User: The target is the pilus assembly protein PilZ: MVDNDRRVHSRTALSAKVKVVHEQFGEFVFSTRDISDGGVFIVLNDEPFAPQLGDKVTVQVQGLPVPAPTLDMVVVRQTNDGFGLQFDQNDE

The starting antibody Fv is: VH: QVQLQESGPGLVEPSGTLSLTCAVSGGSISGNYAWTWVRQTPGTGLEWIGEIDNSRMADYNPSLKSRVTISVDKSKNQFSLKLSSVIAADTAAYYCARLDQRKAKIDYWGQGTLVTVSS VL: DIQMTQSPSSLSASVGDRVSITCRASQNINKNLNWYQQKPGKAPKLLINAASKLQSGVPSRVSGSGSGTDFTLTISSLQSEDFATYYCQQLYILPFTFGQGTKVEIK

Where do they meet?

Expert: All structures and outcomes here are computed predictions, with no lab measurement behind them. Numbering is sequential along each chain; HC and LC mark the binder's heavy and light chains, and unmarked residues are the target's.

HC Asp53 and HC Asp59 form salt bridges with Arg77, and HC Arg102 with Asp88. HC Asn32 hydrogen-bonds to Gln86 and the backbone of Phe87 and Gln89. LC residues 92–94 lie along Arg77, Gln78 and Thr79, while LC Asn32 rests against Gln52.

User: Which way does HC Arg102→Tyr + LC Tyr92→Thr shift affinity?

Expert: Downward; predicted affinity drops sharply. HC Arg102 gives up the charge that pairs with Asp88, and LC Tyr92 the ring that lies against Gln78. The variant cannot be placed reliably, so its new contacts are unknown.

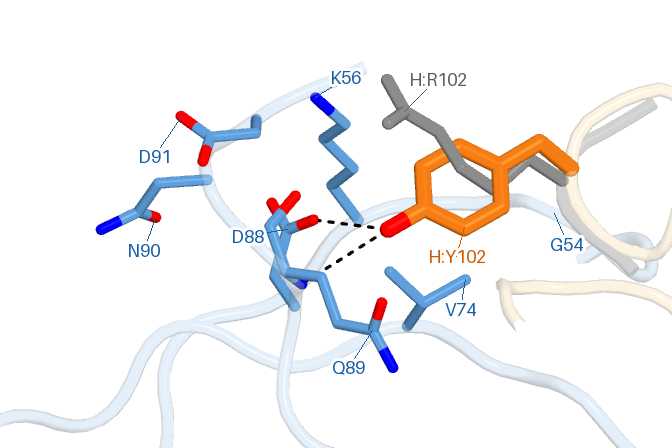
HC Arg102→Tyr, with the old side chain gray, the new one orange, and target residues including Asp88 and Asn90 blue. These views use one predicted model apiece and draw its polar contacts as dashes; some don't hold up in repeat predictions, and the text doesn't count them.

User: True or false: HC Asp53→Trp + HC Arg102→Tyr strengthens binding.

Expert: False; modelled binding weakens. The tryptophan lies against Val76, Arg77, Leu85 and Gln86, and the tyrosine against Val74, in a shifted pose. This packing apparently cannot repay the original residues' salt bridges to Arg77 and Asp88.

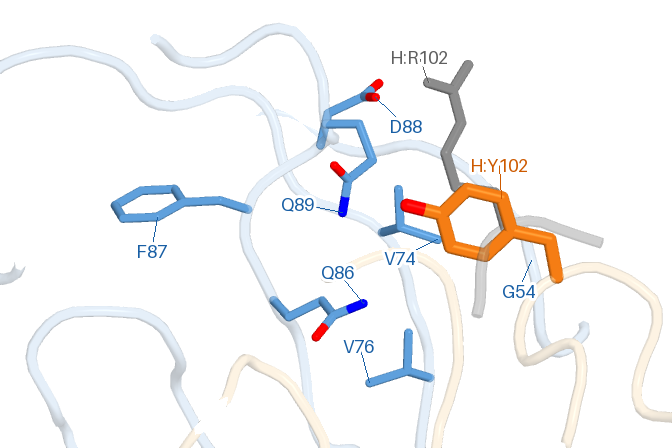
HC Arg102→Tyr with Val74 and Asp88.

User: Would HC Gly31→Leu + HC Tyr33→His + LC Ile93→Met leave binding unaffected?

Expert: No, binding is expected to drop. HC Leu31 reaches Gln89, HC 33 still has no stable contact, and LC Met93 stays against Gln78 and Thr79. Nearby, HC Asn32 and HC Asn54 lose hydrogen bonds, which may explain the decline.

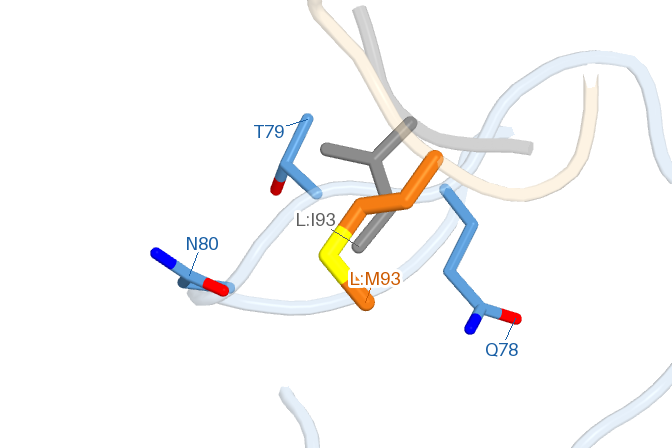
LC Ile93→Met with Gln78, Thr79 and Asn80.

User: Does binding survive HC Arg56→Tyr + LC Ile93→Asn intact?

Expert: No, predicted binding weakens greatly. In the parent sequence, HC Arg56 touches Val8 and LC Ile93 covers Gln78 and Thr79. No dependable pose emerges, and either substitution could be responsible.

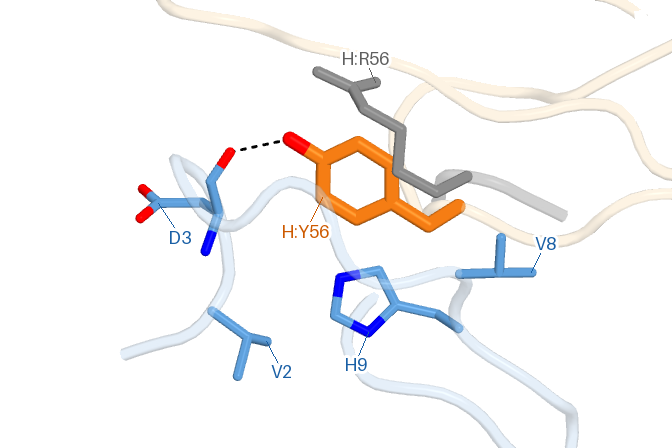
HC Arg56→Tyr with Val8 and His9.

User: Would swapping the parent sequence for HC Asp53→Leu + LC Ile93→Leu improve our hit?

Expert: No, it is a predicted setback. LC Leu93 keeps the isoleucine's partners, but HC Leu53 trades bonds to Arg77 and Gln86 for contact with Val76, and the pose moves. As with tryptophan, a nonpolar side chain seems a poor substitute for this acid.

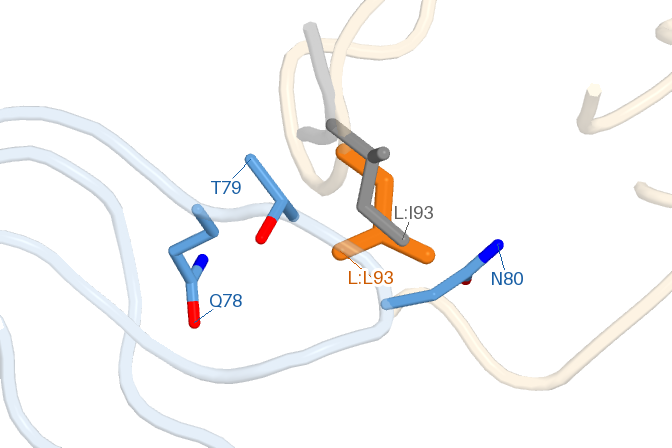
LC Ile93→Leu with Gln78, Thr79 and Asn80.

User: Would the HC Ser55→Ile + HC Arg102→Gln + LC Ile93→Val variant lose grip?

Expert: Yes, its modelled grip loosens drastically. HC Ser55 only grazes Ser36 and Gln86, so it has little to lose. Neutral glutamine cannot salt-bridge Asp88, and valine offers Gln78 and Thr79 less surface, but without a trustworthy pose these remain possible causes.

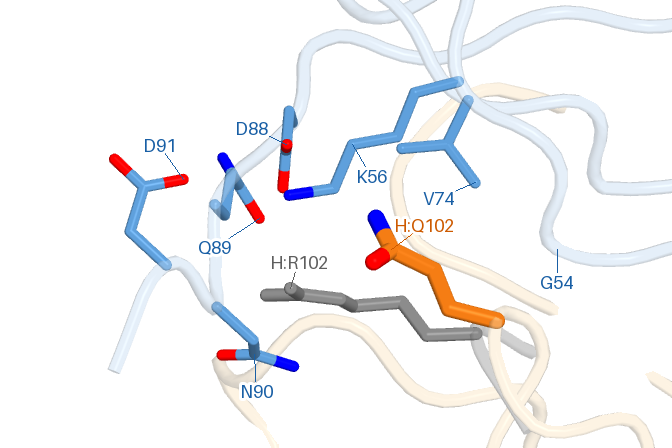
HC Arg102→Gln, overlaid on the parent's pose, with Asp88 and Asn90.

User: Predict how HC Asn32→Ser + LC Leu94→Pro shifts affinity.

Expert: Steeply downward in the prediction, with no settled pose. Proline lacks an amide hydrogen, which could break the backbone bond between LC 94 and Gln78. Serine may also be too short for the asparagine's bonds around Gln86.

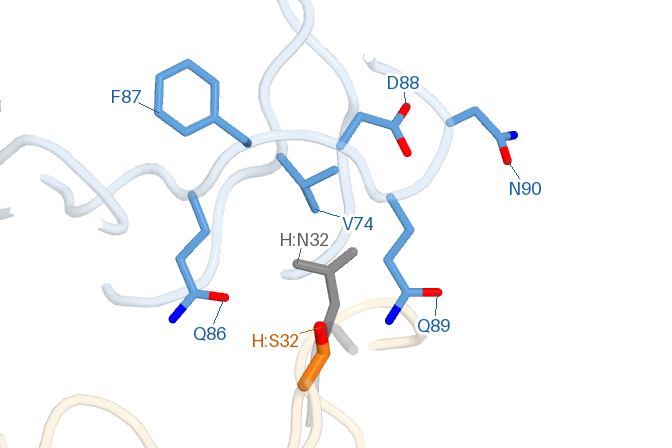
HC Asn32→Ser with Gln86, Phe87 and Gln89.

User: True or false: HC Ile52→Met + HC Asp59→Asn + LC Phe96→Ile strengthens binding.

Expert: False; computed binding gets weaker. HC 59 loses its salt bridge to Arg77, LC 96 loses a faint touch on Leu53, and HC 52 stays uninvolved. The pose shifts and HC Glu51 picks up Arg77, but HC Asn32 loses its hydrogen bonds.

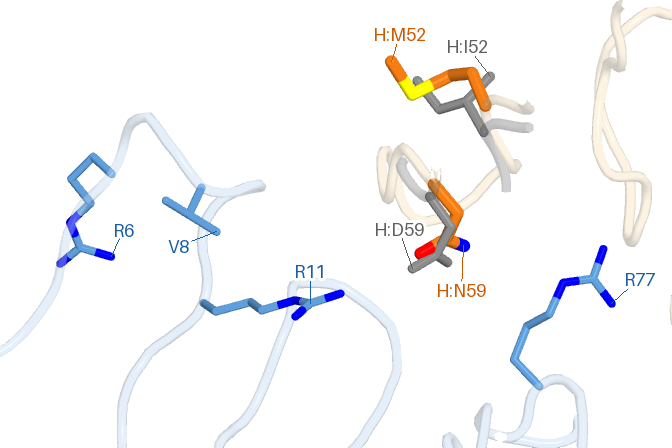
HC Asp59→Asn + HC Ile52→Met with Arg11 and Arg77.

User: Is it true that HC Asn32→Leu + LC Leu94→Thr leaves binding unaffected?

Expert: Yes, predicted binding is essentially unchanged, and the start remains the parent sequence. HC Leu32 exchanges hydrogen bonds for packing against Val74 and Gln86. LC Thr94 gives up contact with Arg77 but keeps the backbone bond to Gln78, which may matter more.

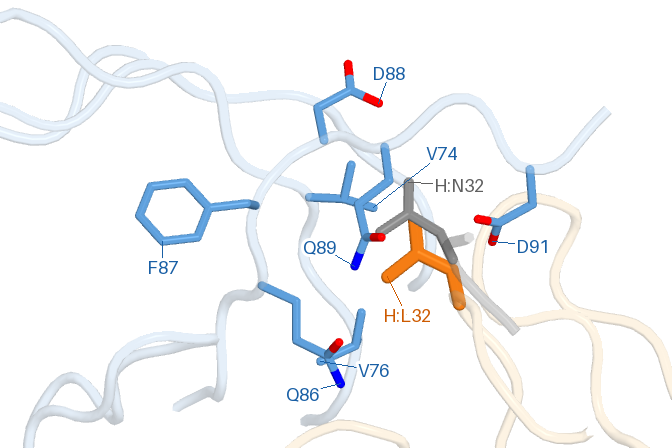
HC Asn32→Leu with Val74 and Gln86.

User: Does binding survive LC Ile93→Ser alone?

Expert: No, it is predicted to weaken severely, leaving no reliable pose. This step isolates the position: small, polar serine presumably cannot replace the isoleucine's packing against Gln78 and Thr79.

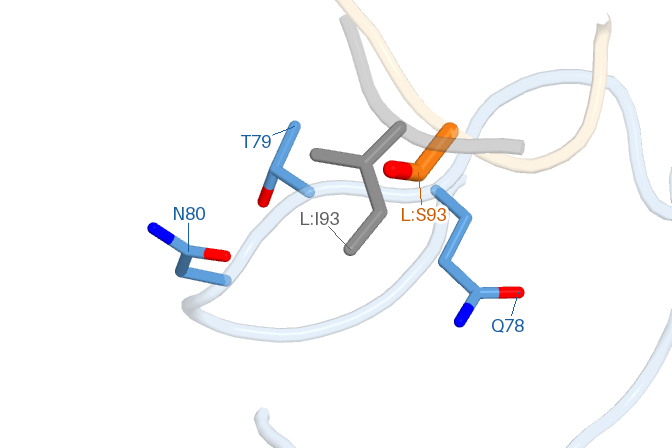
LC Ile93→Ser with Gln78, Thr79 and Asn80.

User: Would switching to HC Asn32→Arg + HC Ser55→Leu + LC Asn32→Gln improve our hit?

Expert: Yes, it is a predicted improvement and becomes the parent sequence. In a shifted pose, HC Arg32 keeps the bonds to the backbone of Phe87 and Gln89. HC Leu55 settles against Gly38 and Gln86, where serine hardly reaches the target. LC Gln32 stays on Gln52 and adds packing and a hydrogen bond to Leu53's backbone. Longer side chains plausibly close gaps, though none can be credited alone.

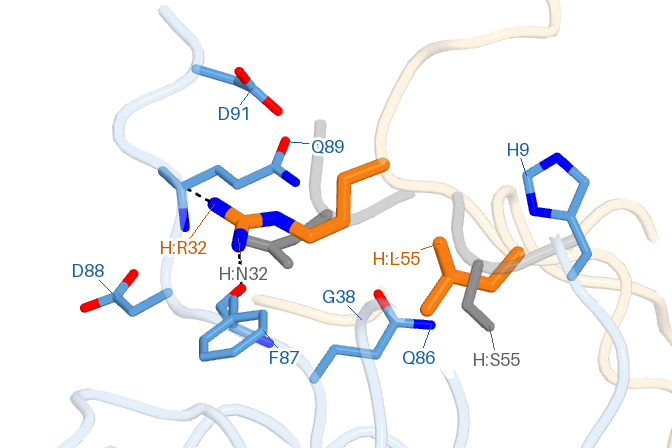
HC Asn32→Arg + HC Ser55→Leu with Gly38, Gln86, Phe87 and Gln89.

User: Would adding HC Met57→Val + LC Leu91→Ile cost grip?

Expert: No, the modelled grip tightens, and both carry forward. HC Met57 leans on Arg11, whereas valine sits against Arg77, perhaps supporting that salt-bridged side chain. LC 91 only brushes Leu53 either way, and HC Gln101 regains a backbone bond to Gly54.

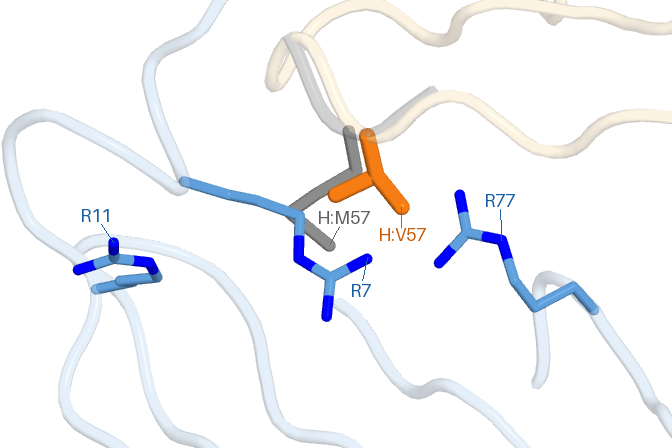
HC Met57→Val with Arg7, Arg11 and Arg77.

User: In which direction does HC Arg32→Ser + HC Leu55→Ser + LC Ile93→Tyr move affinity?

Expert: Downward; expected affinity falls a long way. The serines lose the bond to Phe87's backbone and the packing against Gly38 and Gln86. LC Tyr93 still covers Gln78 and Thr79, so the shortened HC side chains are the likelier cause.

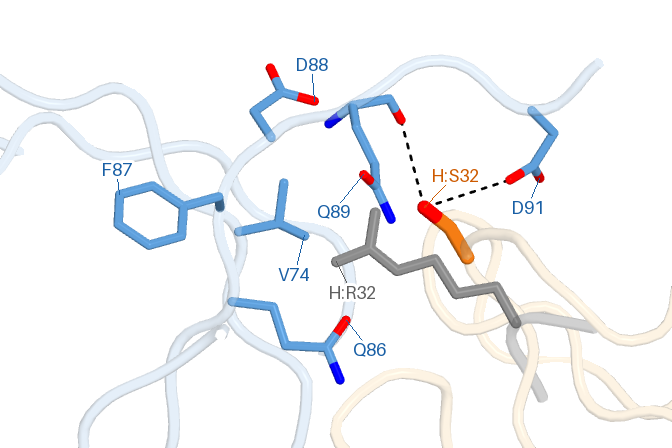
HC Arg32→Ser with Phe87 and Gln89.

User: True or false: HC Leu55→Asn + LC Gln32→Asn strengthens binding.

Expert: False; predicted binding weakens. HC Asn55 touches His9 instead of Gly38 and Gln86. LC Asn32, a carbon shorter than glutamine, bonds to Gln52 rather than Leu53's backbone. Both nonpolar bulk and reach may matter here.

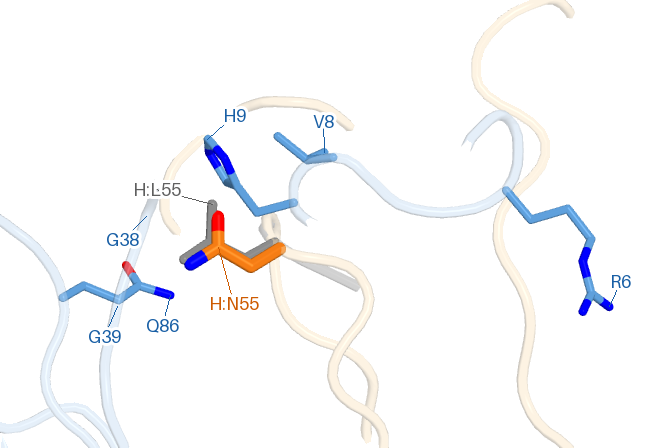
HC Leu55→Asn with His9, Gly38 and Gln86.

User: Would HC Ala58→Thr leave binding unaffected?

Expert: No, computed binding rises, making this the parent sequence. Alanine skims Arg7 and threonine skims Arg6, so direct contacts do not explain it. The effect may be indirect: HC Arg102 gains hydrogen bonds to Gln86 and Phe87's backbone, and the LC Lys31 backbone bonds to Gln52.

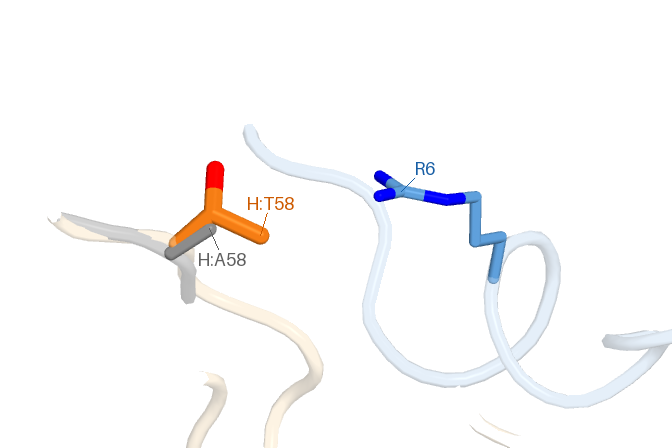
HC Ala58→Thr with Arg6.

User: In this parent sequence, does binding survive LC Ile93→Ser intact?

Expert: No, modelled binding is far weaker. Serine hydrogen-bonds to Gln78's backbone but forfeits the packing across Gln78, Thr79 and Asn80. Even polar residues present carbon surfaces, and covering them seems worth more than the new bond.

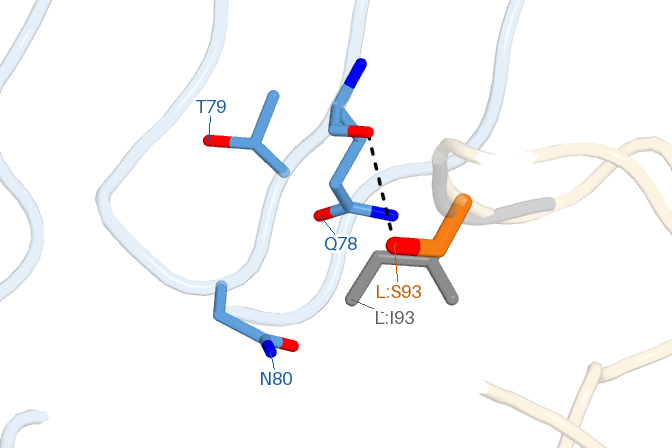
LC Ile93→Ser with Gln78, Thr79 and Asn80.

User: Would adopting HC Arg32→Gly + LC Leu94→Ala improve our hit?

Expert: No, it is a large predicted setback. Glycine has no side chain to bond with Phe87 and Gln89, and LC Ala94 loses both the Gln78 backbone bond and the Thr79 contact. The pose shifts, and HC Asn54 and HC Arg102 release Gln86.

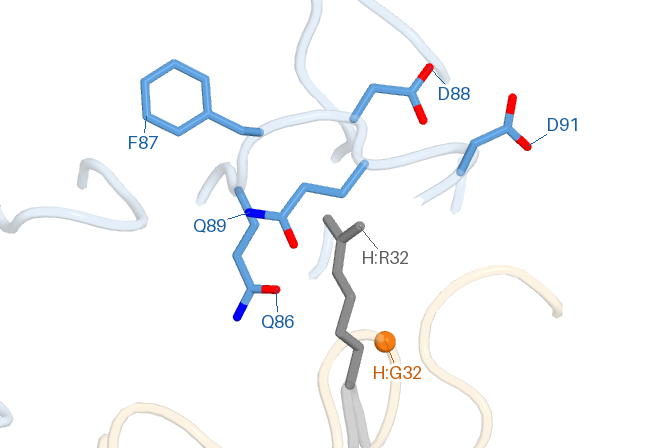
HC Arg32→Gly with Gln86, Phe87 and Gln89.

User: Which design is best overall?

Expert: The one with HC Asn32→Arg + HC Ser55→Leu + HC Met57→Val + HC Ala58→Thr + LC Asn32→Gln + LC Leu91→Ile. It is predicted to bind far better than the start, with a confidently modelled interface.

Its sequence is: VH: QVQLQESGPGLVEPSGTLSLTCAVSGGSISGRYAWTWVRQTPGTGLEWIGEIDNLRVTDYNPSLKSRVTISVDKSKNQFSLKLSSVIAADTAAYYCARLDQRKAKIDYWGQGTLVTVSS VL: DIQMTQSPSSLSASVGDRVSITCRASQNINKQLNWYQQKPGKAPKLLINAASKLQSGVPSRVSGSGSGTDFTLTISSLQSEDFATYYCQQIYILPFTFGQGTKVEIK

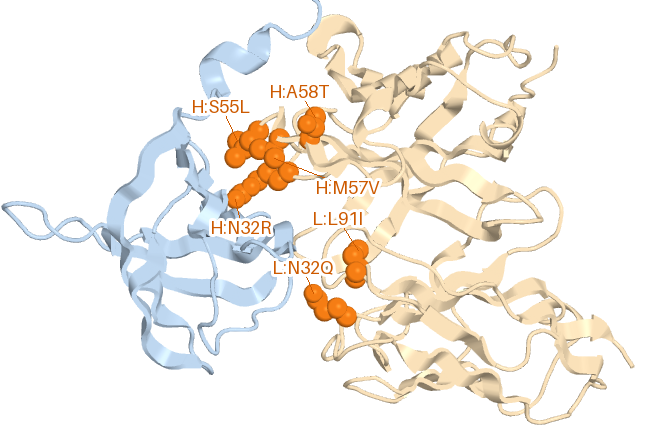
The whole final complex, target pale blue and binder pale orange, with side chains that differ from the start as orange spheres.

User: What does this target want from a binder?

Expert: The predictions favor acids at HC 53 and HC 59 to pair with Arg77, with valine at HC 57 alongside. Around Gln86, Phe87 and Gln89, they favor long hydrogen-bond donors, HC Arg32 and HC Arg102, plus nonpolar HC Leu55 against Gly38. Threonine is preferred at HC 58, for unclear reasons.

On the light chain, they favor LC Gln32 reaching Leu53, LC Ile93 covering Gln78 through Asn80, and an LC 94 residue that preserves the backbone bond to Gln78.

The clearest thing to avoid is serine at LC 93. The predictions also disfavor removing those acids or HC Arg102, serine or glycine at HC 32, small polar residues at HC 55, and proline or alanine at LC 94, although these lessons rest on combined substitutions.